User: The target is a peptidylprolyl isomerase: MTVTVETLQAGDGQNFPKKGDTVSMHYVGTLLNGNKFDSSRDRGQPFQTKIGVGQVIKGWDEGVPQLSLGQKAKLTCTPDYAYGSRAMGNIIPANSTLIFEVELLKIN
The starting binder is a nanobody: QLQLVESGGGLVQAGGSMRLSCAASRNIDGYFMGWHRQAPGKQRELVAKILHTRTYYADSVKGRFTISRDNTKNTVYLQMNSLKVEDTAVYYCAALEPLKTATYWGQGTQVTVSS

The two are predicted to dock like this:
Amino acid sequence: MTVTVETLQAGDGQNFPKKGDTVSMHYVGTLLNGNKFDSSRDRGQPFQTKIGVGQVIKGWDEGVPQLSLGQKAKLTCTPDYAYGSRAMGNIIPANSTLIFEVELLKIN
Amino acid sequence: QLQLVESGGGLVQAGGSMRLSCAASRNIDGYFMGWHRQAPGKQRELVAKILHTRTYYADSVKGRFTISRDNTKNTVYLQMNSLKVEDTAVYYCAALEPLKTATYWGQGTQVTVSS
């Protein structure tokens, strides 16, 4: 019951985010049934966050540091590593597993 | 830092209508935007949420309240129709960026429904 990281395209294999780093990412988020709930690509703006410090859901805090610069990956976040039993209305149902196709664009 | 400022509250008679506005200090595209309310002596409760075009309403307001957004104005609205005395509360605008854990809150606007 964790985050699963599946490489879609290798990164540089050398530059990994550290705790407290700011990362810039693209992502497409889907439910298990394939329904997209969000996408930074649709907005045309990378998503930025500090990583490893609780600013994002646990699946990202633990999964994103496993990526090297330029990597594309599929993160599968079990509910306890996403929003858990908290529903986001009917947009993200309670106890949803979330799937993210991510690309690590920049560290700091 | 995202700032949220509510407006449009006030006194209204039961059965009336009122529209609340929440102005954001920057682009809110992609945010979970919502309205919560807190009546005297009660816990704050979710009233409505919107992400993109998808909406959610608490059962107590479904069919009477409508949430909408205008991303070109960085503004979220709550249209409240058929108001009841029990809708009396301070209404708060909330914003949560997807994936993020921290919620931004406005200062609240008082809505008072008189019988």
Where do they meet?

Expert: The binder's CDR3 lies against a hydrophobic pocket lined by target Y27, F47, V56, I57, W60 and Y83. CDR1 and CDR2 meet target D38, R43 and the loop from M88 to I92. Numbering is sequential along each chain, not an antibody scheme. However plausible, the structures and binding effects here are all predictions, not measurements.

User: The start is our first incumbent, the design to beat. Binder R54 hydrogen-bonds to the target's N90 backbone and touches I91, while binder Y56 rests on target G89. What happens to binding if we go with R54H and Y56T?

Expert: It is predicted to weaken. The mutant has no reliable pose, so lost loop contacts are only a possible cause.

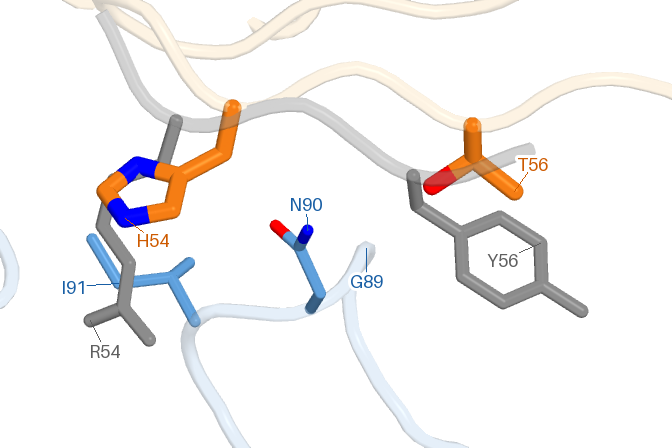
R54H and Y56T by target G89, N90 and I91, with old side chains gray, new ones orange and target residues blue. The close-ups each come from a single predicted structure, whose polar contacts are dashed; the text counts only contacts that most of the models share.

User: Binder T55 grazes target N90. Binder T101 hydrogen-bonds to the target's G54 and Q55 backbone and touches Q55 and V56. Do T55I and T101V strengthen binding?

Expert: Yes, predicted binding strengthens, and this mutant becomes the incumbent. V101 gives up the hydroxyl's bonds, keeps a backbone bond to target Q55 and reaches I57, while I55 still only grazes the target. Binder K49 and K100 gain contacts with target M88 and Y83 respectively, and R54 loses its bond to target N90. Valine may suit the nonpolar patch, though the edits are not separated.

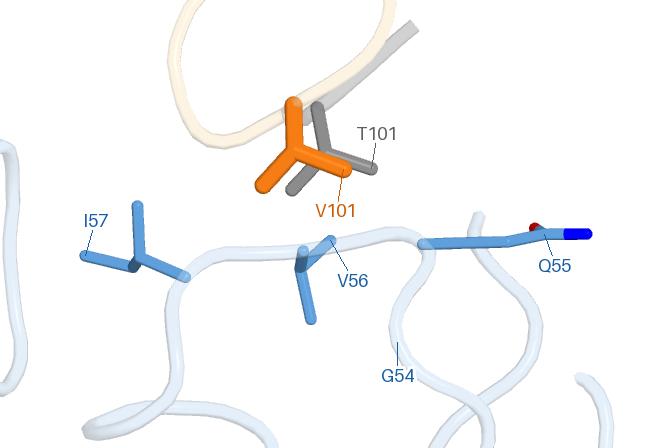
T101V beside target G54, Q55, V56 and I57.

User: Binder F32 lies against target M88, I91 and I92, and binder L99 sits among target Y27, F47, I57, W60 and F100. Would F32R with L99I make the binder better?

Expert: Probably not; it looks far worse in the prediction, with no dependable pose. Charge against a greasy loop or altered branching in the pocket could be responsible.

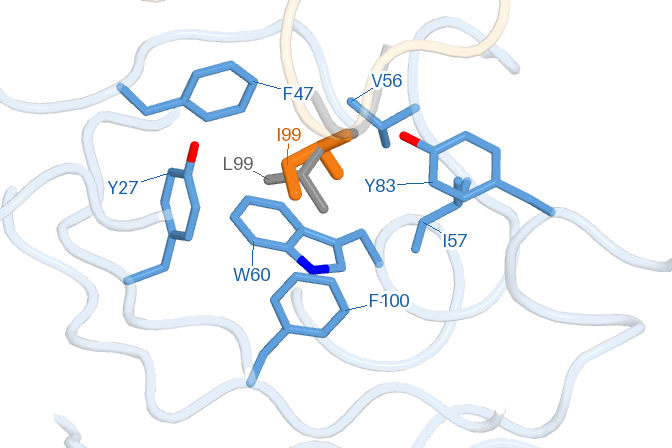
L99I among target Y27, F47, I57 and W60.

User: Binder E97 touches target F47, and L99 occupies the pocket. Would E97R with L99S strengthen the grip?

Expert: No, the modelled grip is much weaker, and the pose is uncertain. Either the charge reversal or a hydroxyl in hydrophobic surroundings might be costly.

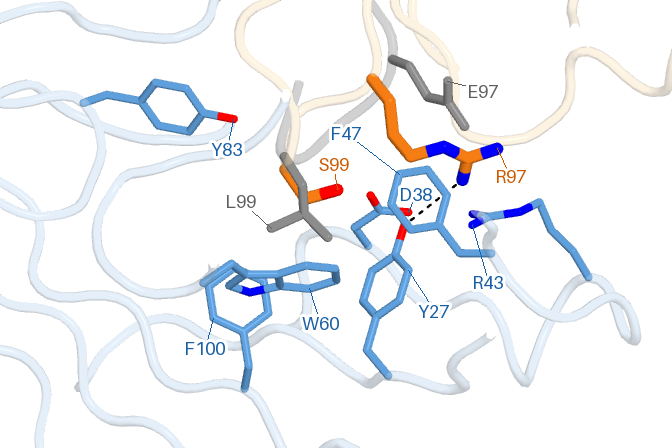
E97R and L99S with target D38, R43, F47 and W60.

User: Besides its pocket contacts, L99 hydrogen-bonds through its backbone to target I57 and Y83. What happens when the binder carries L99G alone?

Expert: Predicted binding stays about level, so the incumbent stands. G99 loses the side-chain contacts but keeps both bonds, while binder K49 gains target I91 and binder L96 gains target Y83. The backbone may matter more here than filling the pocket.

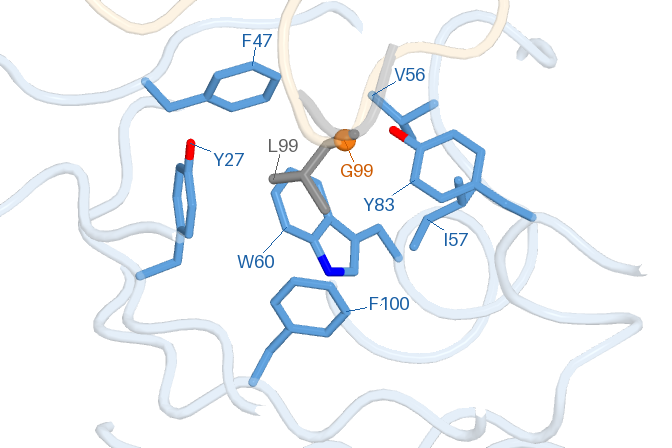
L99G among target F47, I57, W60 and Y83.

User: Binder F32 covers target M88, I91 and I92. What happens if we go with F32I?

Expert: Computed binding gets much weaker, and no trustworthy pose emerges. Isoleucine is hydrophobic too, so the loop probably needs the ring's reach or flat shape.

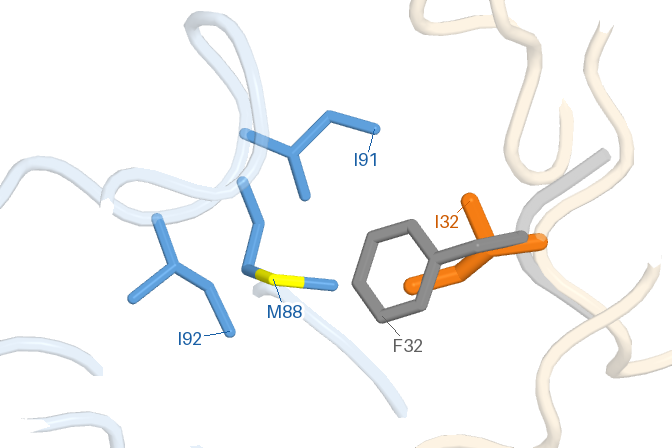
F32I against target M88, I91 and I92.

User: Binder T103 has no lasting contact with the target. Does T103D strengthen binding?

Expert: Yes, it is predicted to, and D103 joins the incumbent. It forms a salt bridge with target R86, the likely source of the gain. Binder L51, L96 and K100 also pick up contacts with target D38, Y83 and Q55, respectively.

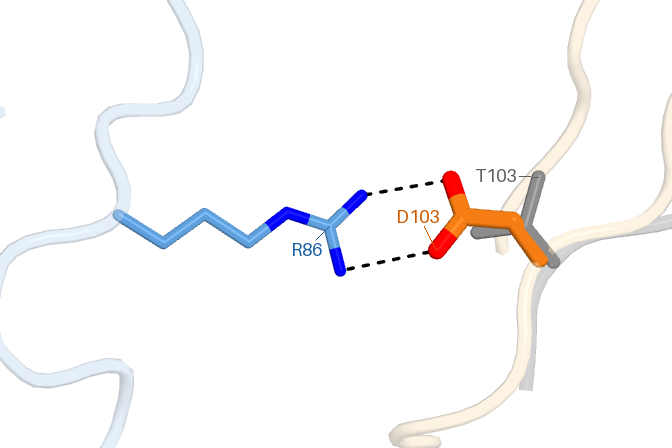
T103D beside target R86.

User: Binder L99 sits in the pocket, and V101 touches target Q55, V56 and I57. Would L99G with V101T make the binder better?

Expert: Probably not; the prediction looks worse. G99 keeps its backbone bonds, and T101 bonds to the target's G54 backbone, but neither T101 nor K100 now nestles against target Q55. Since L99G alone is about neutral, suspicion falls on the more polar threonine.

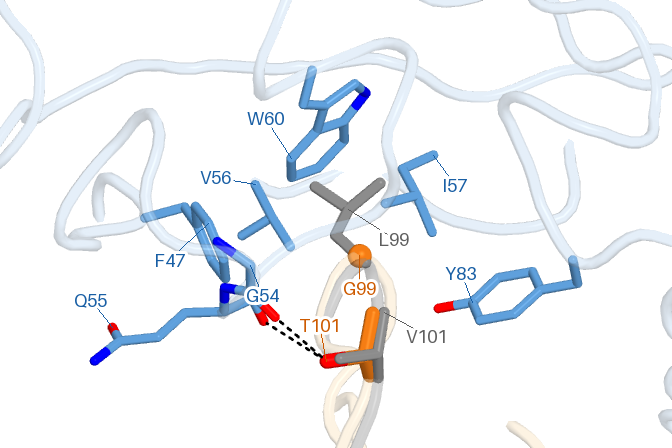
L99G and V101T with target G54, Q55, I57 and W60.

User: Binder Y56 now touches target G89 and N90, and L99 remains in the pocket. Would Y56F with L99F strengthen the grip?

Expert: No, the predicted grip weakens sharply, leaving no clear pose. The missing tyrosine hydroxyl, the bulkier ring in the pocket, or both could be responsible.

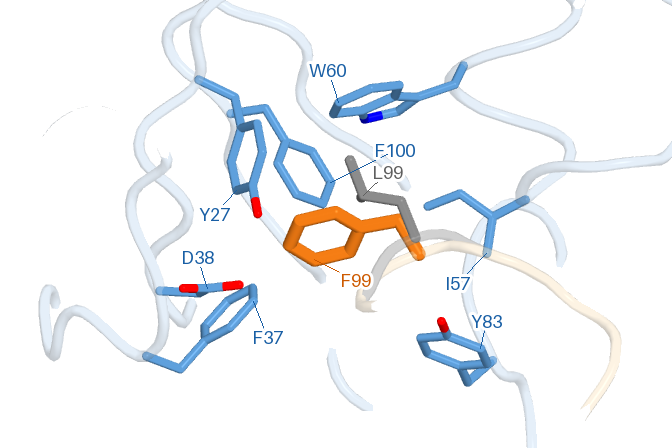
L99F among target Y27, F37, W60 and Y83.

User: Binder H52 hydrogen-bonds to target D38 and touches R43. Binder K100 lies along target F47, Q55 and V56, its backbone bonded to Y83. What happens when the binder carries H52Q and K100V?

Expert: Binding is expected to deteriorate greatly, and the mutant cannot be placed reliably. Glutamine may miss histidine's bonding geometry, and valine lacks lysine's long nonpolar stem.

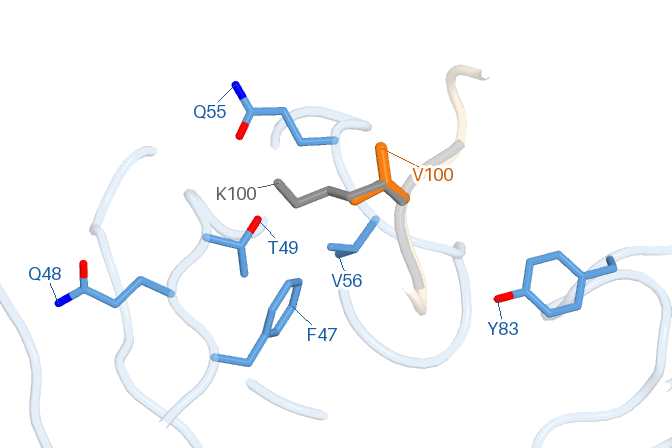
K100V near target F47, Q55, V56 and Y83.

User: Binder L99 contacts the pocket's rings, and V101 contacts target Q55 through I57. What happens if we go with L99E and V101I?

Expert: Predicted binding gets far weaker, with no settled pose. Burying a carboxylate among aromatic rings is a plausible penalty, though the larger isoleucine could also crowd its site.

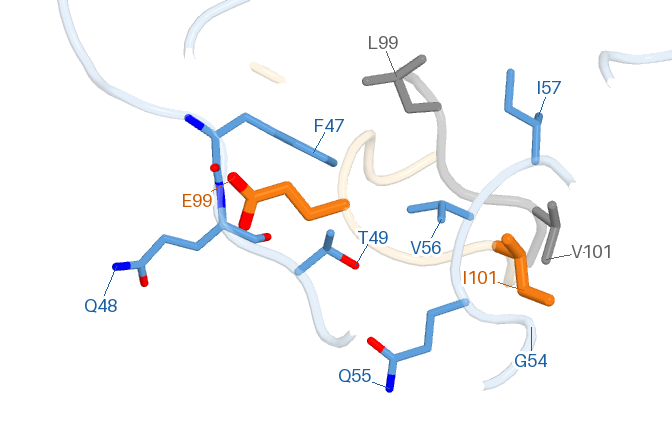
L99E and V101I laid onto the earlier design's pose, near target F47, Q55, V56 and I57.

User: Binder I55 skims target N90, and binder L96 rests against target Y83 and M88. Do I55Q and L96W strengthen binding?

Expert: No, modelled binding gets much weaker. Q55 on the binder makes no stable contact, and W96 keeps leucine's partners. However, binder F32 loses target I91 and I92, and binder K49 loses target M88, suggesting that tryptophan's bulk pushes the loop away.

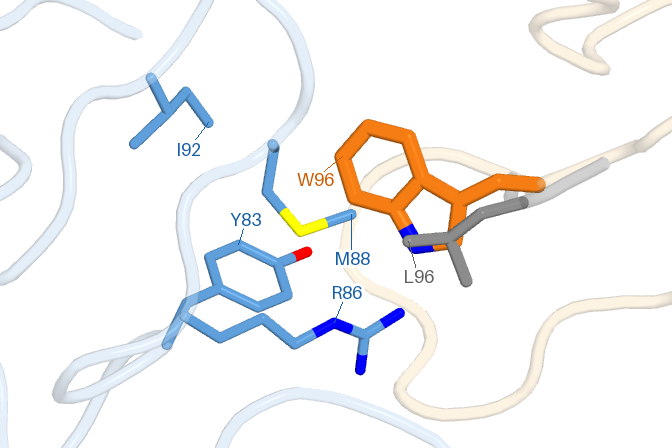
L96W beside target Y83, R86, M88 and I92.

User: Binder R54 now bonds to the target's K36 backbone and touches I91, while L96 meets target Y83 and M88. Would R54T with L96D make the binder better?

Expert: Probably not; it is predicted to be far worse, without a credible pose. Aspartate may be a poor partner for those largely nonpolar side chains, and threonine lacks arginine's reach.

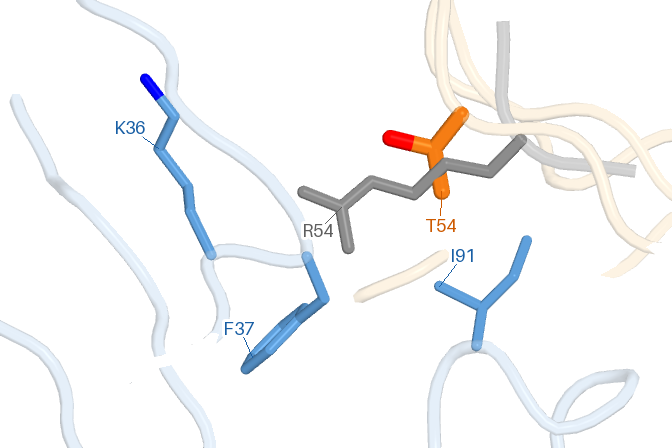
R54T near target K36, F37 and I91.

User: With R54 on target K36 and I91, and L99 in the pocket, would R54K with L99G strengthen the grip?

Expert: Yes, the computed grip strengthens, and both edits enter the incumbent. K54 keeps the contact with target I91 but not the K36 bond, and G99 retains only its backbone bonds. These contacts do not explain the gain. L99G alone is level in an earlier background, so lysine or the combination may be responsible.

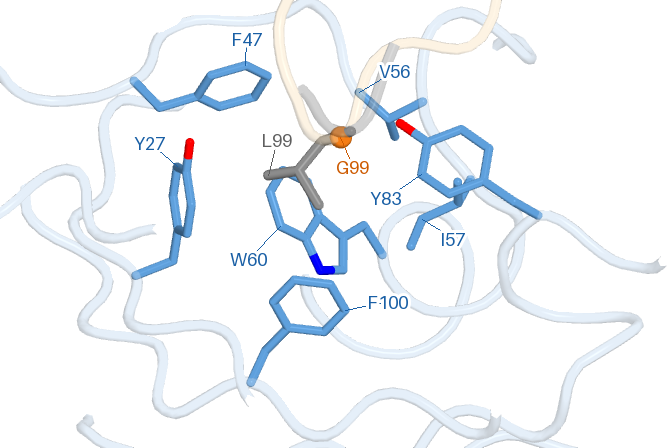
L99G with target Y27, I57, W60 and Y83.

User: Binder G99 bonds to target I57 and Y83. Binder V101 touches target Q55 through I57, with backbone bonds to Q55 and R86. What happens when the binder carries G99Y and V101T?

Expert: Predicted binding deteriorates steeply. Y99 contacts much of the pocket and hydrogen-bonds to target D38. T101 gains a bond to target G54 but loses I57 and R86, while binder F32 and P98 lose target I91 and D38, respectively. Filling the pocket may unseat neighbouring residues, though threonine is also suspect.

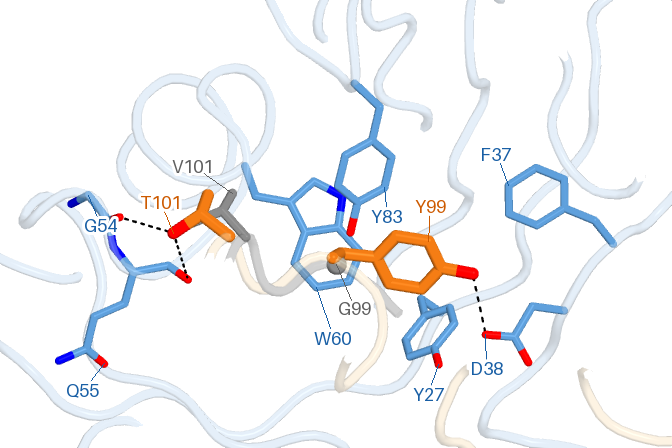
G99Y and V101T with target Y27, D38, G54 and W60.

User: Binder V101 still rests on target Q55, V56 and I57. Does V101Q strengthen binding?

Expert: No, it is predicted to get much weaker. Q101 adds a hydrogen bond to the target's V56 backbone, but loses the packing against Q55 and the bond to R86. As with threonine, an extra polar bond seems a poor trade for valine's compact, nonpolar fit.

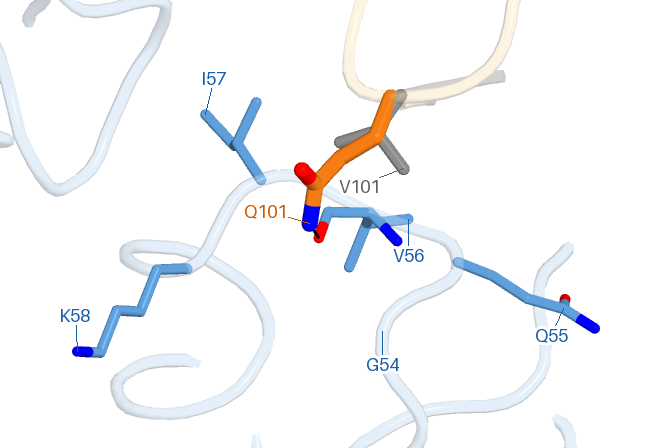
V101Q beside target Q55, V56, I57 and K58.

User: Binder P98 touches target D38. Would P98V make the binder better?

Expert: Probably, yes; predicted binding improves, and this mutant becomes the incumbent. V98 keeps target D38 and adds Y27. The branched side chain against that ring may help, as may release from proline's backbone constraint.

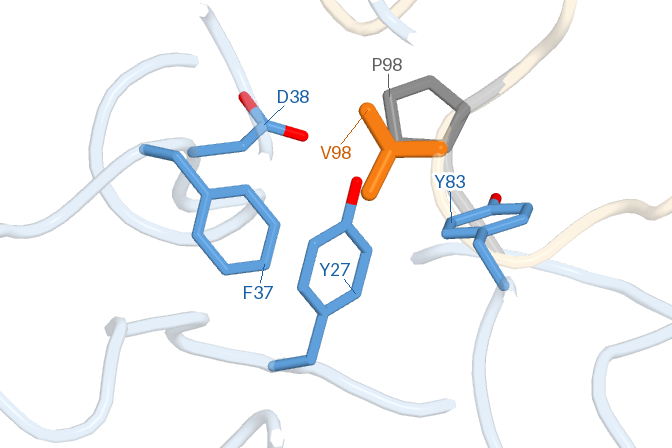
P98V among target Y27, F37, D38 and Y83.

User: Binder H52 touches and hydrogen-bonds to target D38, while I55 brushes target N90. Would H52K with I55T strengthen the grip?

Expert: No, the modelled grip weakens. K52 only skims target F37 and D38, T55 grazes target I91, and binder D29 ends up near the like-charged target D38. Losing histidine's bond is the likelier cause: an opposite charge does not guarantee a salt bridge.

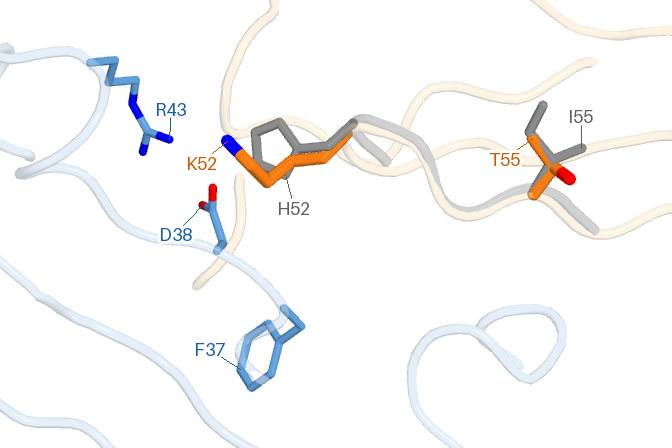
H52K and I55T with target F37, D38 and R43.

User: Binder G30 lightly touches target Y27, D38 and R43, and binder Y56 rests on target G89. What happens when the binder carries G30S and Y56L?

Expert: Binding is expected to deteriorate badly. S30 bonds to target R43, and L56 touches target M88 and G89. Binder F32 gains target Y83, while binder L96 loses target M88. Packing around the loop may be disturbed, but the contacts do not readily explain so large a drop.

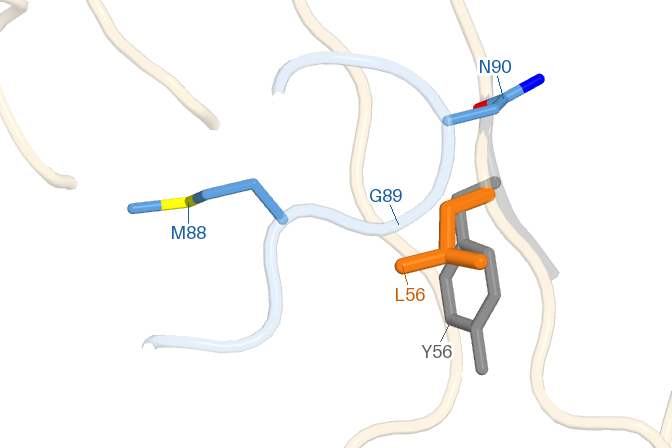
Y56L beside target M88, G89 and N90.

User: Which design comes out best overall?

Expert: The incumbent carrying R54K, T55I, P98V, L99G, T101V and T103D, which has a confidently modelled interface and is predicted to bind far better than the start. Its sequence is: QLQLVESGGGLVQAGGSMRLSCAASRNIDGYFMGWHRQAPGKQRELVAKILHTKIYYADSVKGRFTISRDNTKNTVYLQMNSLKVEDTAVYYCAALEVGKVADYWGQGTQVTVSS

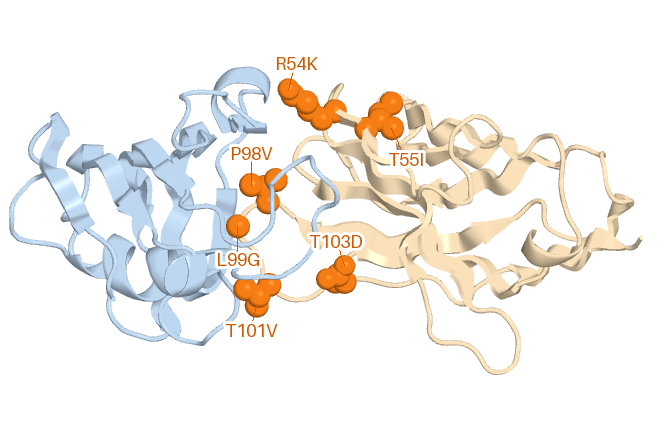
The whole final complex, with the target pale blue, the binder pale orange and side chains that differ from the start as orange spheres.

User: What does this target want from a binder?

Expert: The predictions favor a CDR3 whose backbone at 99 to 101 hydrogen-bonds to target Q55, I57, Y83 and R86. Compact valines suit positions 98 and 101, K100 lays its long side chain along target F47 and V56, and an acid at 103 pairs with target R86. Glycine suffices at 99, so the pocket need not be filled.

They also favor an aromatic ring at binder 32 against target M88, I91 and I92, with binder K49, L51, K54, Y56 and L96 around the same loop, and binder H52 bonded to target D38. The preferences at 52, 54, 56, 96 and 100 rest on paired edits and are less certain, and 49 and 51 are never varied.

The predictions argue against removing the F32 ring or putting polar side chains at 101 and, more tentatively, against acidic or bulky aromatic residues at 96 and 99. New contacts seem to help most when they leave the existing fit intact.